A binder for this site has to cover exposed aromatic rings, pair with the backbone along a strand, and cope with acidic side chains around the margins. The target is a VCBS repeat-containing protein from an Ignavibacteria bacterium, and the binder is a helical minibinder of 70 residues. Every structure and every effect on binding described here is computed rather than measured.

Target sequence: MKTLLLLFVALLGGYAFAQDSTFAVEDFNIKIQDAKLLAGDLDNKTVFERQFQDPYAYTLDIDGDGASELLINDDTQTDGQDYYTLYVYNTVGSFYLIDSIYSGLKEPYSFFSDEINNVVLVTGSPDFDSLNVAGQDDVFSPLVCWSFVDSSLNIVNDQLYNVFLQENEANMDYMDSFFKGKGKNCESSRLLKAVIASAYANYIYADEYALADKLLEEYYLCGDLKQFKEQISKLL

Starting binder: MIRFLVLFFRNTNPEAYKILSELEELVENGASREELERFVEEHEEDMEEWFRKYGMPGFLHRIQKFVRRR

Predicted complex (target, then binder):
Amino acid sequence: MKTLLLLFVALLGGYAFAQDSTFAVEDFNIKIQDAKLLAGDLDNKTVFERQFQDPYAYTLDIDGDGASELLINDDTQTDGQDYYTLYVYNTVGSFYLIDSIYSGLKEPYSFFSDEINNVVLVTGSPDFDSLNVAGQDDVFSPLVCWSFVDSSLNIVNDQLYNVFLQENEANMDYMDSFFKGKGKNCESSRLLKAVIASAYANYIYADEYALADKLLEEYYLCGDLKQFKEQISKLL
Amino acid sequence: MIRFLVLFFRNTNPEAYKILSELEELVENGASREELERFVEEHEEDMEEWFRKYGMPGFLHRIQKFVRRR
Repeated sequence: MKTLLLLFVALLGGYAFAQDSTFAVEDFNIKIQDAKLLAGDLDNKTVFERQFQDPYAYTLDIDGDGASELLINDDTQTDGQDYYTLYVYNTVGSFYLIDSIYSGLKEPYSFFSDEINNVVLVTGSPDFDSLNVAGQDDVFSPLVCWSFVDSSLNIVNDQLYNVFLQENEANMDYMDSFFKGKGKNCESSRLLKAVIASAYANYIYADEYALADKLLEEYYLCGDLKQFKEQISKLL
Repeated sequence: MIRFLVLFFRNTNPEAYKILSELEELVENGASREELERFVEEHEEDMEEWFRKYGMPGFLHRIQKFVRRR
């Protein structure tokens, strides 16, 4: 029953699982219990195990070959703040970690991109995390986009466009709403440094250099604008 | 996160756009956690199907976590 469902789901672009779950992916039976991943062969002999803190598992065919990989977002909390790492496992023939990517404050996700005709994995850029205000619920990071080619994850920001513009539309809507409530001045714009820096970076990744500069001038209204731009440039 | 999803589906799936926009409006209007949980439960199967179709298998979980933490 679950094996047939999992095969059907692989043709529909992936499947996500409950925190404690048992499921099959390609050549392996996976069990996640109490944040521990166990991978067994089809005779249920354990061939891999790893302890996580707060894993979220999903399967997705990330290279388009018809065989799904196993992906895990692990949420490691420090002082009440969530920090994410993306793990990608091979599931055909042998079970092993292909790569892990520290995402920082931004939770990783995926989407199918028509621009590269492939799945894109998205992470944050942790070097930007310190611009976020401590204790705020909303966290911001520019996007780092990855594609799985030849058994390796590669950054593909320079091959994408739409995701950066869509993220920035959301970022600008957030900033506009913030200013509507707080007024638009240096003090309020200083509380928005993370989202402003993220939107600047996203425009740079989209090759929209004039839009990046215009956004910075429009939204960051403090006199240290030049120093802030230099700070952002060093994080890129 | 919800705003990004609304914008992603705006030109790709009118039903997803409508439902996710309604969720966003409920959040903005201060709907209770219980109201948000009911709304997400009502649309859970459709959301999972939409997200799976577009290579986004984790987004239903992210929405459920967002609502649970309200």

Each step makes one substitution in the current lead, the best design up to that point.

## Step 1: Gly55 to Ala

Gly55, in a binder loop, hydrogen-bonds through its backbone to the target's Ser110 and Phe111. Would the Ala variant be a stronger or a weaker candidate for binding?

Stronger, the prediction says, and it becomes the current lead. Ala55 keeps the bond to Ser110 and rests against the target's Phe111 and Phe112, though the bond to Phe111 is absent from this model. The added methyl probably fills space beside the rings.

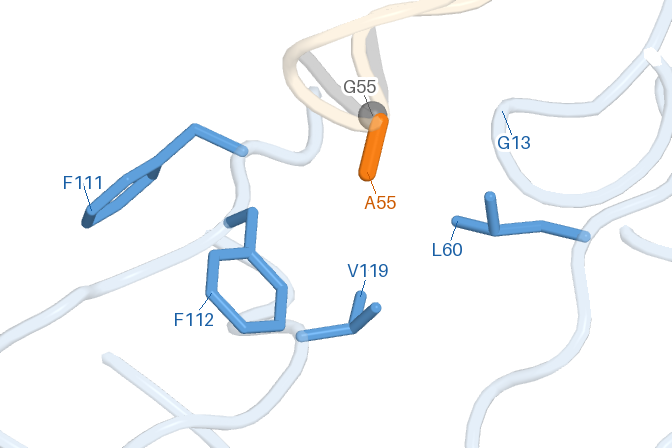
Gly55 to Ala near the target's Phe111 and Phe112, with the old side chain gray, the new one orange and target residues blue. Dashes in these pictures mark polar contacts in a single prediction; the description keeps to bonds found in a majority of the models.

## Step 2: Pro57 to Arg

Pro57 opens the binder's fourth helix and lies against the target's Gly14, Tyr15, Tyr58 and Leu60. Does Pro57 to Arg leave binding intact?

No, it is predicted to impair binding, so Pro stays. Arg57 still reaches Tyr58 and Leu60 and adds backbone bonding to the target's Ser110, but leaves Gly14 and Tyr15. The binder's Phe8 and Ala55 also lose touch with the target's Phe111. A compact, rigid ring likely suits this largely nonpolar spot better than a long, charged chain.

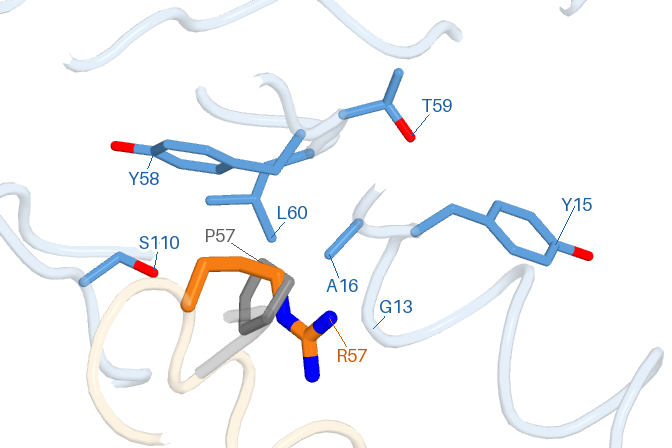
Pro57 to Arg, with the target's Tyr15, Tyr58, Leu60 and Ser110.

## Step 3: Leu7 to Phe

Leu7, in the binder's first helix, sits on the target's Glu169 and Ala170. Is the design a worse binder than the current lead after Leu7 to Phe?

No, it is expected to bind about the same, and Leu is kept. Phe7 covers both residues and extends to the target's Asp173. This helical surface apparently accepts a larger hydrophobic group without rewarding it.

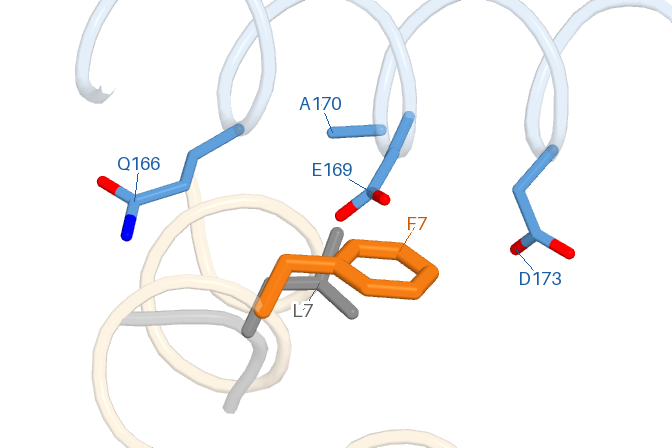
Leu7 to Phe, with the target's Glu169, Ala170 and Asp173.

## Step 4: Met56 to Glu

The binder's loop residue Met56 leans on the target's Phe111. Suppose someone swapped in Glu. Would that be an upgrade for binding?

No, it is a large predicted downgrade, and Met remains. The variant cannot be placed on the target with confidence, so its contacts are unknown. A plausible reason is that a carboxylate is costly to strip of water and cannot replace nonpolar contact with an aromatic ring.

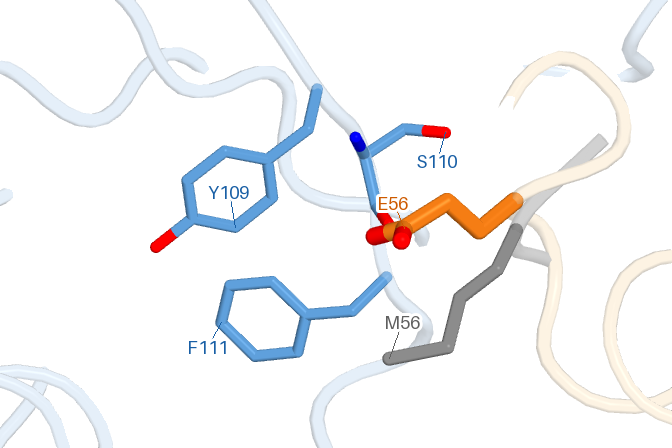
Met56 to Glu, with the target's Tyr109, Ser110 and Phe111.

## Step 5: Phe4 to Ala

Phe4, in the binder's first helix, contacts the target's Tyr109, Val163 and Gln166. Does the Phe4 to Ala variant gain or lose affinity compared with the current lead?

Neither; computed affinity is roughly conserved, and the lead keeps Phe. Ala4 only grazes the target's Glu167 and Ala170, while the binder's Arg62 picks up contact with Tyr109. The ring seems to contribute less than its contacts suggest.

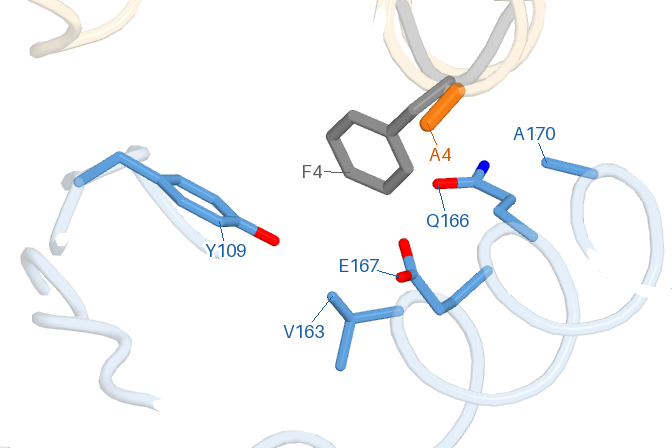
Phe4 to Ala, with the target's Tyr109, Val163, Gln166, Glu167 and Ala170.

## Step 6: Arg69 to Lys

Near the end of the binder's fourth helix, Arg69 forms a salt bridge with the target's Asp82. Does Arg69 to Lys help or hurt?

Neither, by prediction, and Arg stays. Lys69 makes the same bridge, which suggests that either positive group can serve this acidic partner.

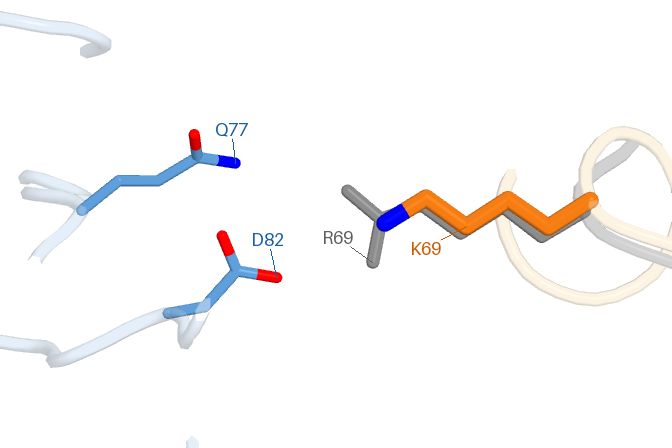
Arg69 to Lys, with the target's Gln77 and Asp82.

## Step 7: Leu7 to Gln

The binder's Leu7 still covers the target's Glu169 and Ala170. Would the Leu7 to Gln variant be a stronger or a weaker candidate?

Weaker, as modelled, so it is set aside. Gln7 touches the target's Gln166 and Glu169 but leaves Ala170, and the binder's Arg3 loses its salt bridge to Asp173. Since Leu and Phe fare alike, nonpolar cover over Ala170 may be what counts.

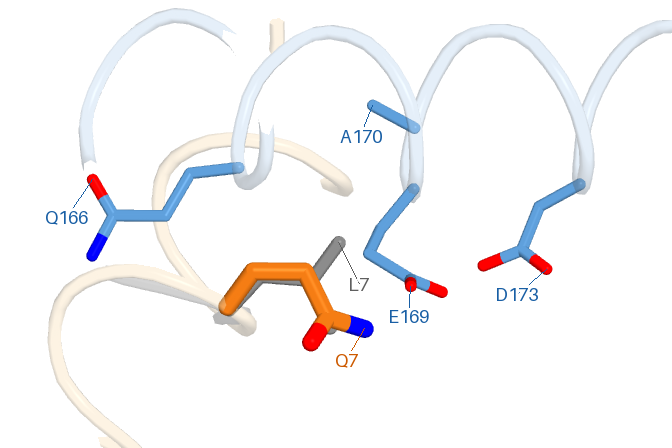
Leu7 to Gln, with the target's Gln166, Glu169 and Ala170.

## Step 8: Arg62 to Glu

Arg62, in the binder's fourth helix, lies along the target's Glu107 and forms a salt bridge with it. Does Arg62 to Glu leave binding intact?

No, modelled binding is impaired, and the lead is unchanged. Glu62 still lies against Glu107, which brings two negative charges together. Repulsion is the likely cost, although this substitution alone cannot separate it from loss of the bridge.

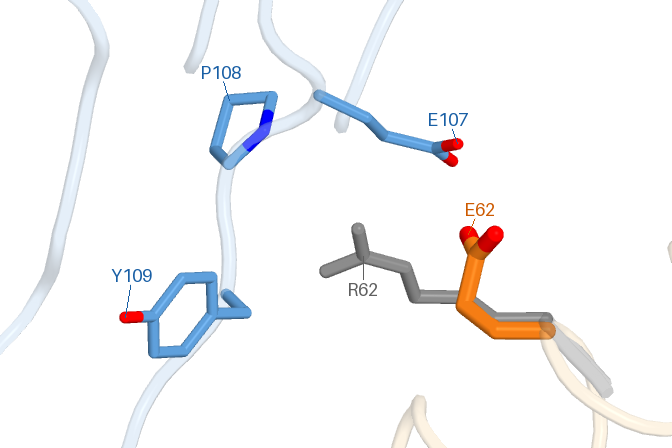
Arg62 to Glu, with the target's Glu107, Pro108 and Tyr109.

## Step 9: Phe4 to Tyr

The binder's Phe4 rests among the target's Tyr109, Val163 and Gln166. Is the design a worse binder than the current lead after Phe4 to Tyr?

Yes, it is predicted to bind worse, and Phe is retained. Of those partners Tyr4 keeps only Tyr109, and the binder's Phe8 comes away from the target's Phe111. Because Ala is tolerated, lost packing at position 4 is an unlikely explanation; the extra hydroxyl may fit poorly and shift the helix.

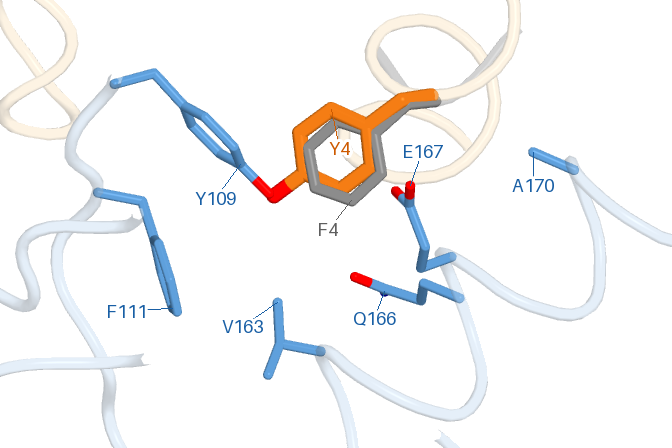
Phe4 to Tyr, with the target's Tyr109, Phe111, Val163 and Gln166.

## Step 10: Arg62 to Ser

The binder's Arg62 remains paired with the target's Glu107. Suppose someone swapped in Ser. Would that be an upgrade?

No, the prediction is more of a wash, and Arg stays. Ser62 hydrogen-bonds to Glu107; elsewhere, the binder's Arg52 gains a backbone bond to the target's Gly13, and Phe8 slips off the target's Phe111. The salt bridge appears dispensable, which points to repulsion as the trouble with Glu.

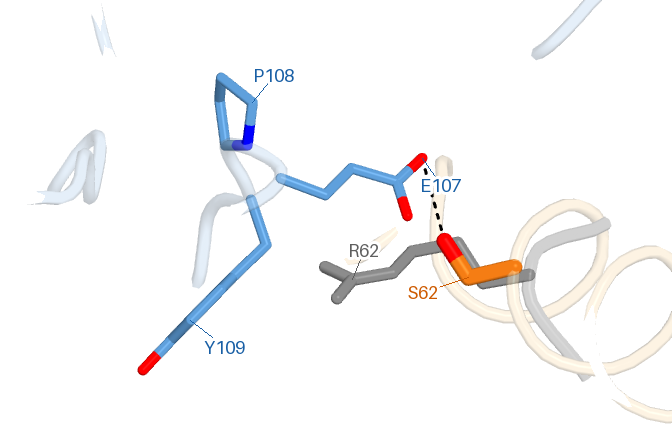
Arg62 to Ser, with the target's Glu107, Pro108 and Tyr109.

## Step 11: Arg62 to Met

The binder's Arg62 offers the target's Glu107 both an opposite charge and a long chain to lie against. Does the Arg62 to Met variant gain or lose affinity?

It gains predicted affinity and becomes the current lead. Met62 keeps the contact with Glu107 without the bridge. The binder's Arg69 adds a salt bridge to the target's Asp75, while Ala55 loses its packing against the target's Phe111. A slender, uncharged chain may fit along Glu107 with less cost in shed water.

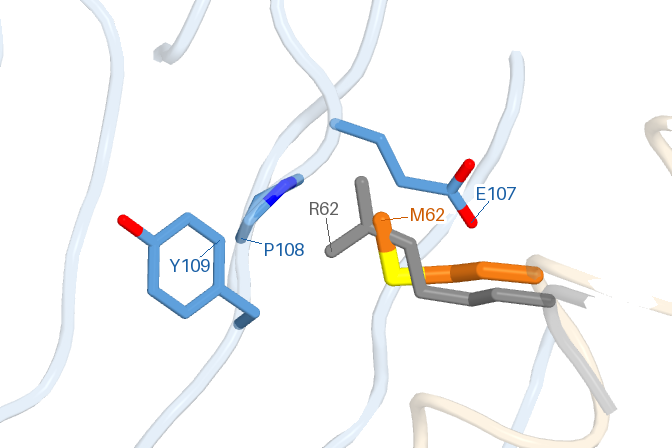
Arg62 to Met, with the target's Glu107, Pro108 and Tyr109.

## Step 12: Met62 to Leu

The binder's Met62 now lies along the target's Glu107. Does Met62 to Leu help or hurt?

It hurts computed binding, so Met is kept. Leu62 also touches Glu107, and the binder's Phe4 loses contact with the target's Glu167, but these contacts do little to explain the result. Hydrophobicity alone seems insufficient, and the reach of an unbranched chain may matter.

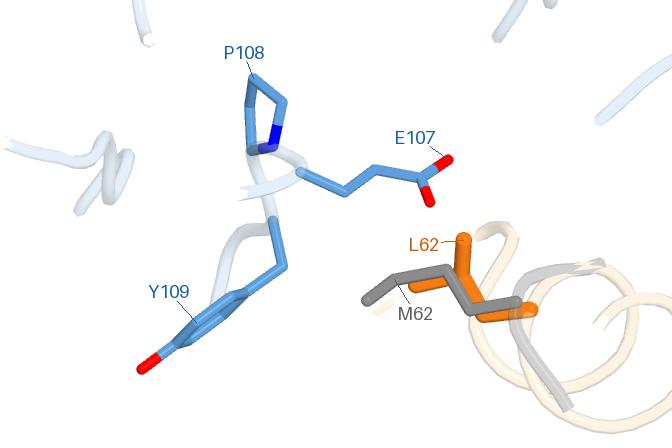
Met62 to Leu, with the target's Glu107, Pro108 and Tyr109.

## Step 13: Phe8 to Met

In the current lead, Phe8 of the binder's first helix only brushes the target's Phe111 and Gln166. Would the Phe8 to Met variant be a stronger or a weaker candidate?

Neither; it seems equivalent in the prediction, and Phe stays. Met8 settles against Phe111 without a clear benefit, so either nonpolar side chain probably suffices.

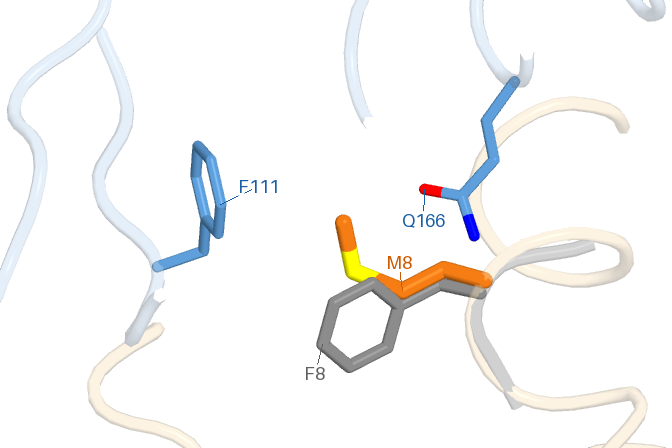
Phe8 to Met, with the target's Phe111 and Gln166.

## Step 14: Gly58 to Pro

Gly58, in the first turn of the binder's fourth helix, makes only faint contact with the target's Tyr56. Does Gly58 to Pro leave binding intact?

Yes, and it improves predicted binding, giving a new current lead. Pro58 nestles against the target's Tyr58 and Tyr109. The binder's Ala55 also reaches the target's Val119, though Arg69 gives up its bridge to Asp75. Proline is easily accommodated at the start of a helix, and here it probably stiffens the backbone while offering a nonpolar surface to the tyrosines.

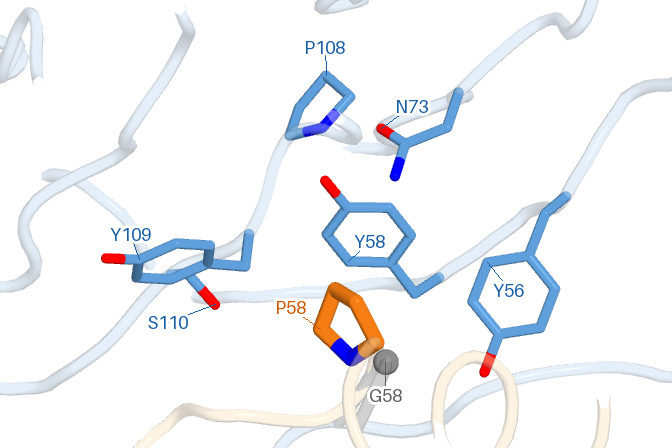
Gly58 to Pro, with the target's Tyr56, Tyr58 and Tyr109.

## Step 15: Phe4 to Gln

The binder's Phe4 now contacts the target's Tyr109, Val163, Gln166 and Glu167. Is the design a worse binder than the current lead after Phe4 to Gln?

No, it is expected to bind about the same, and Phe is kept. Gln4 just skims the target's Glu167 and Ala170, and the binder's Phe8 leaves the target's Phe111. As with Ala, the ring seems optional. That Phe8 contact also disappears with Tyr4, so its loss alone cannot explain why Tyr fares worse.

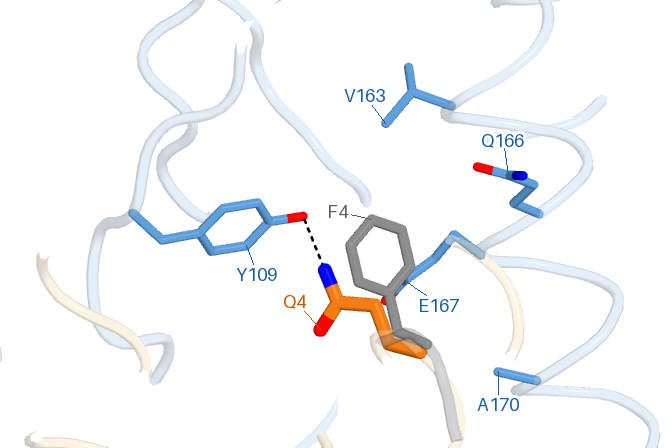
Phe4 to Gln, with the target's Tyr109, Val163, Gln166, Glu167 and Ala170.

## Step 16: Met56 to Ser

The binder's Met56 still rests on the target's Phe111. Suppose someone swapped in Ser. Would that be an upgrade?

No, the modelled downgrade is large, and Met stays. Ser56 hydrogen-bonds to the backbone of the target's Ser110 but no longer covers Phe111. The binder's Tyr54 and Ala55 lose their backbone bonds to the target's Phe112 and Phe111, respectively. With both Glu and Ser faring so poorly, Met probably anchors the loop against this strand.

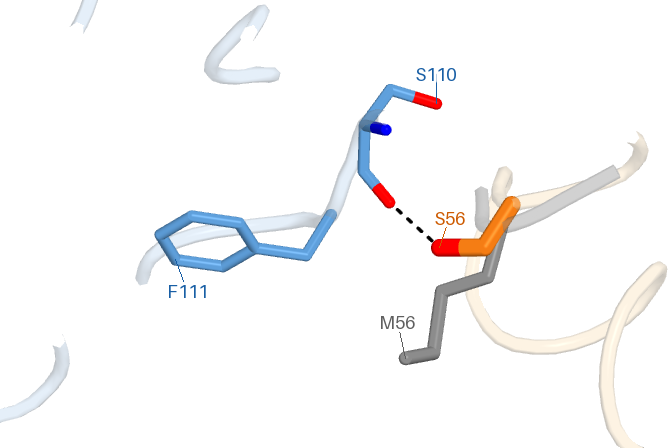
Met56 to Ser, with the target's Ser110 and Phe111.

## What this target wants

The best design overall carries Gly55 to Ala, Gly58 to Pro and Arg62 to Met. It is predicted to bind far better than the starting design, with a confidently modelled interface.

Final binder: MIRFLVLFFRNTNPEAYKILSELEELVENGASREELERFVEEHEEDMEEWFRKYAMPPFLHMIQKFVRRR

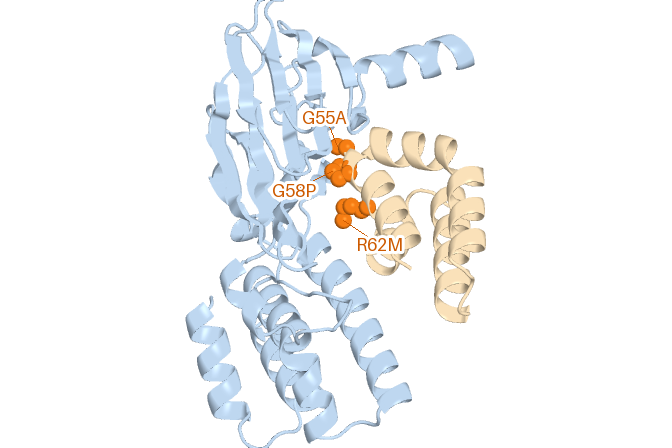
The whole final complex, with the target pale blue, the binder pale orange and the side chains that differ from the start shown as orange spheres.

The predictions favor a nonpolar core at binder positions 55 to 58, supported by backbone bonds from binder residues 54 and 55 to the target's strand from Ser110 to Phe112. They prefer a small Ala at 55, Met at 56 against the target's Phe111, and prolines at 57 and 58 against its Tyr58, Leu60 and Tyr109. Beside the target's Glu107, Met is the best residue tried at binder position 62.

The binder's first helix is more forgiving. Position 7 takes Leu or Phe, position 8 takes Phe or Met, and position 4 can do without its ring. At the margins, the binder's Arg3, Arg10, Lys65 and Arg69 pair with the target's Asp173, Glu169, Glu107 and Asp82, respectively. Only position 69 is varied among these, and Lys does as well there.

Above all, the predictions argue against replacing the binder's Met56 with a polar or acidic residue. They also disfavor Arg at 57, Glu at 62, Leu in place of Met62, Gln at 7 and Tyr at 4.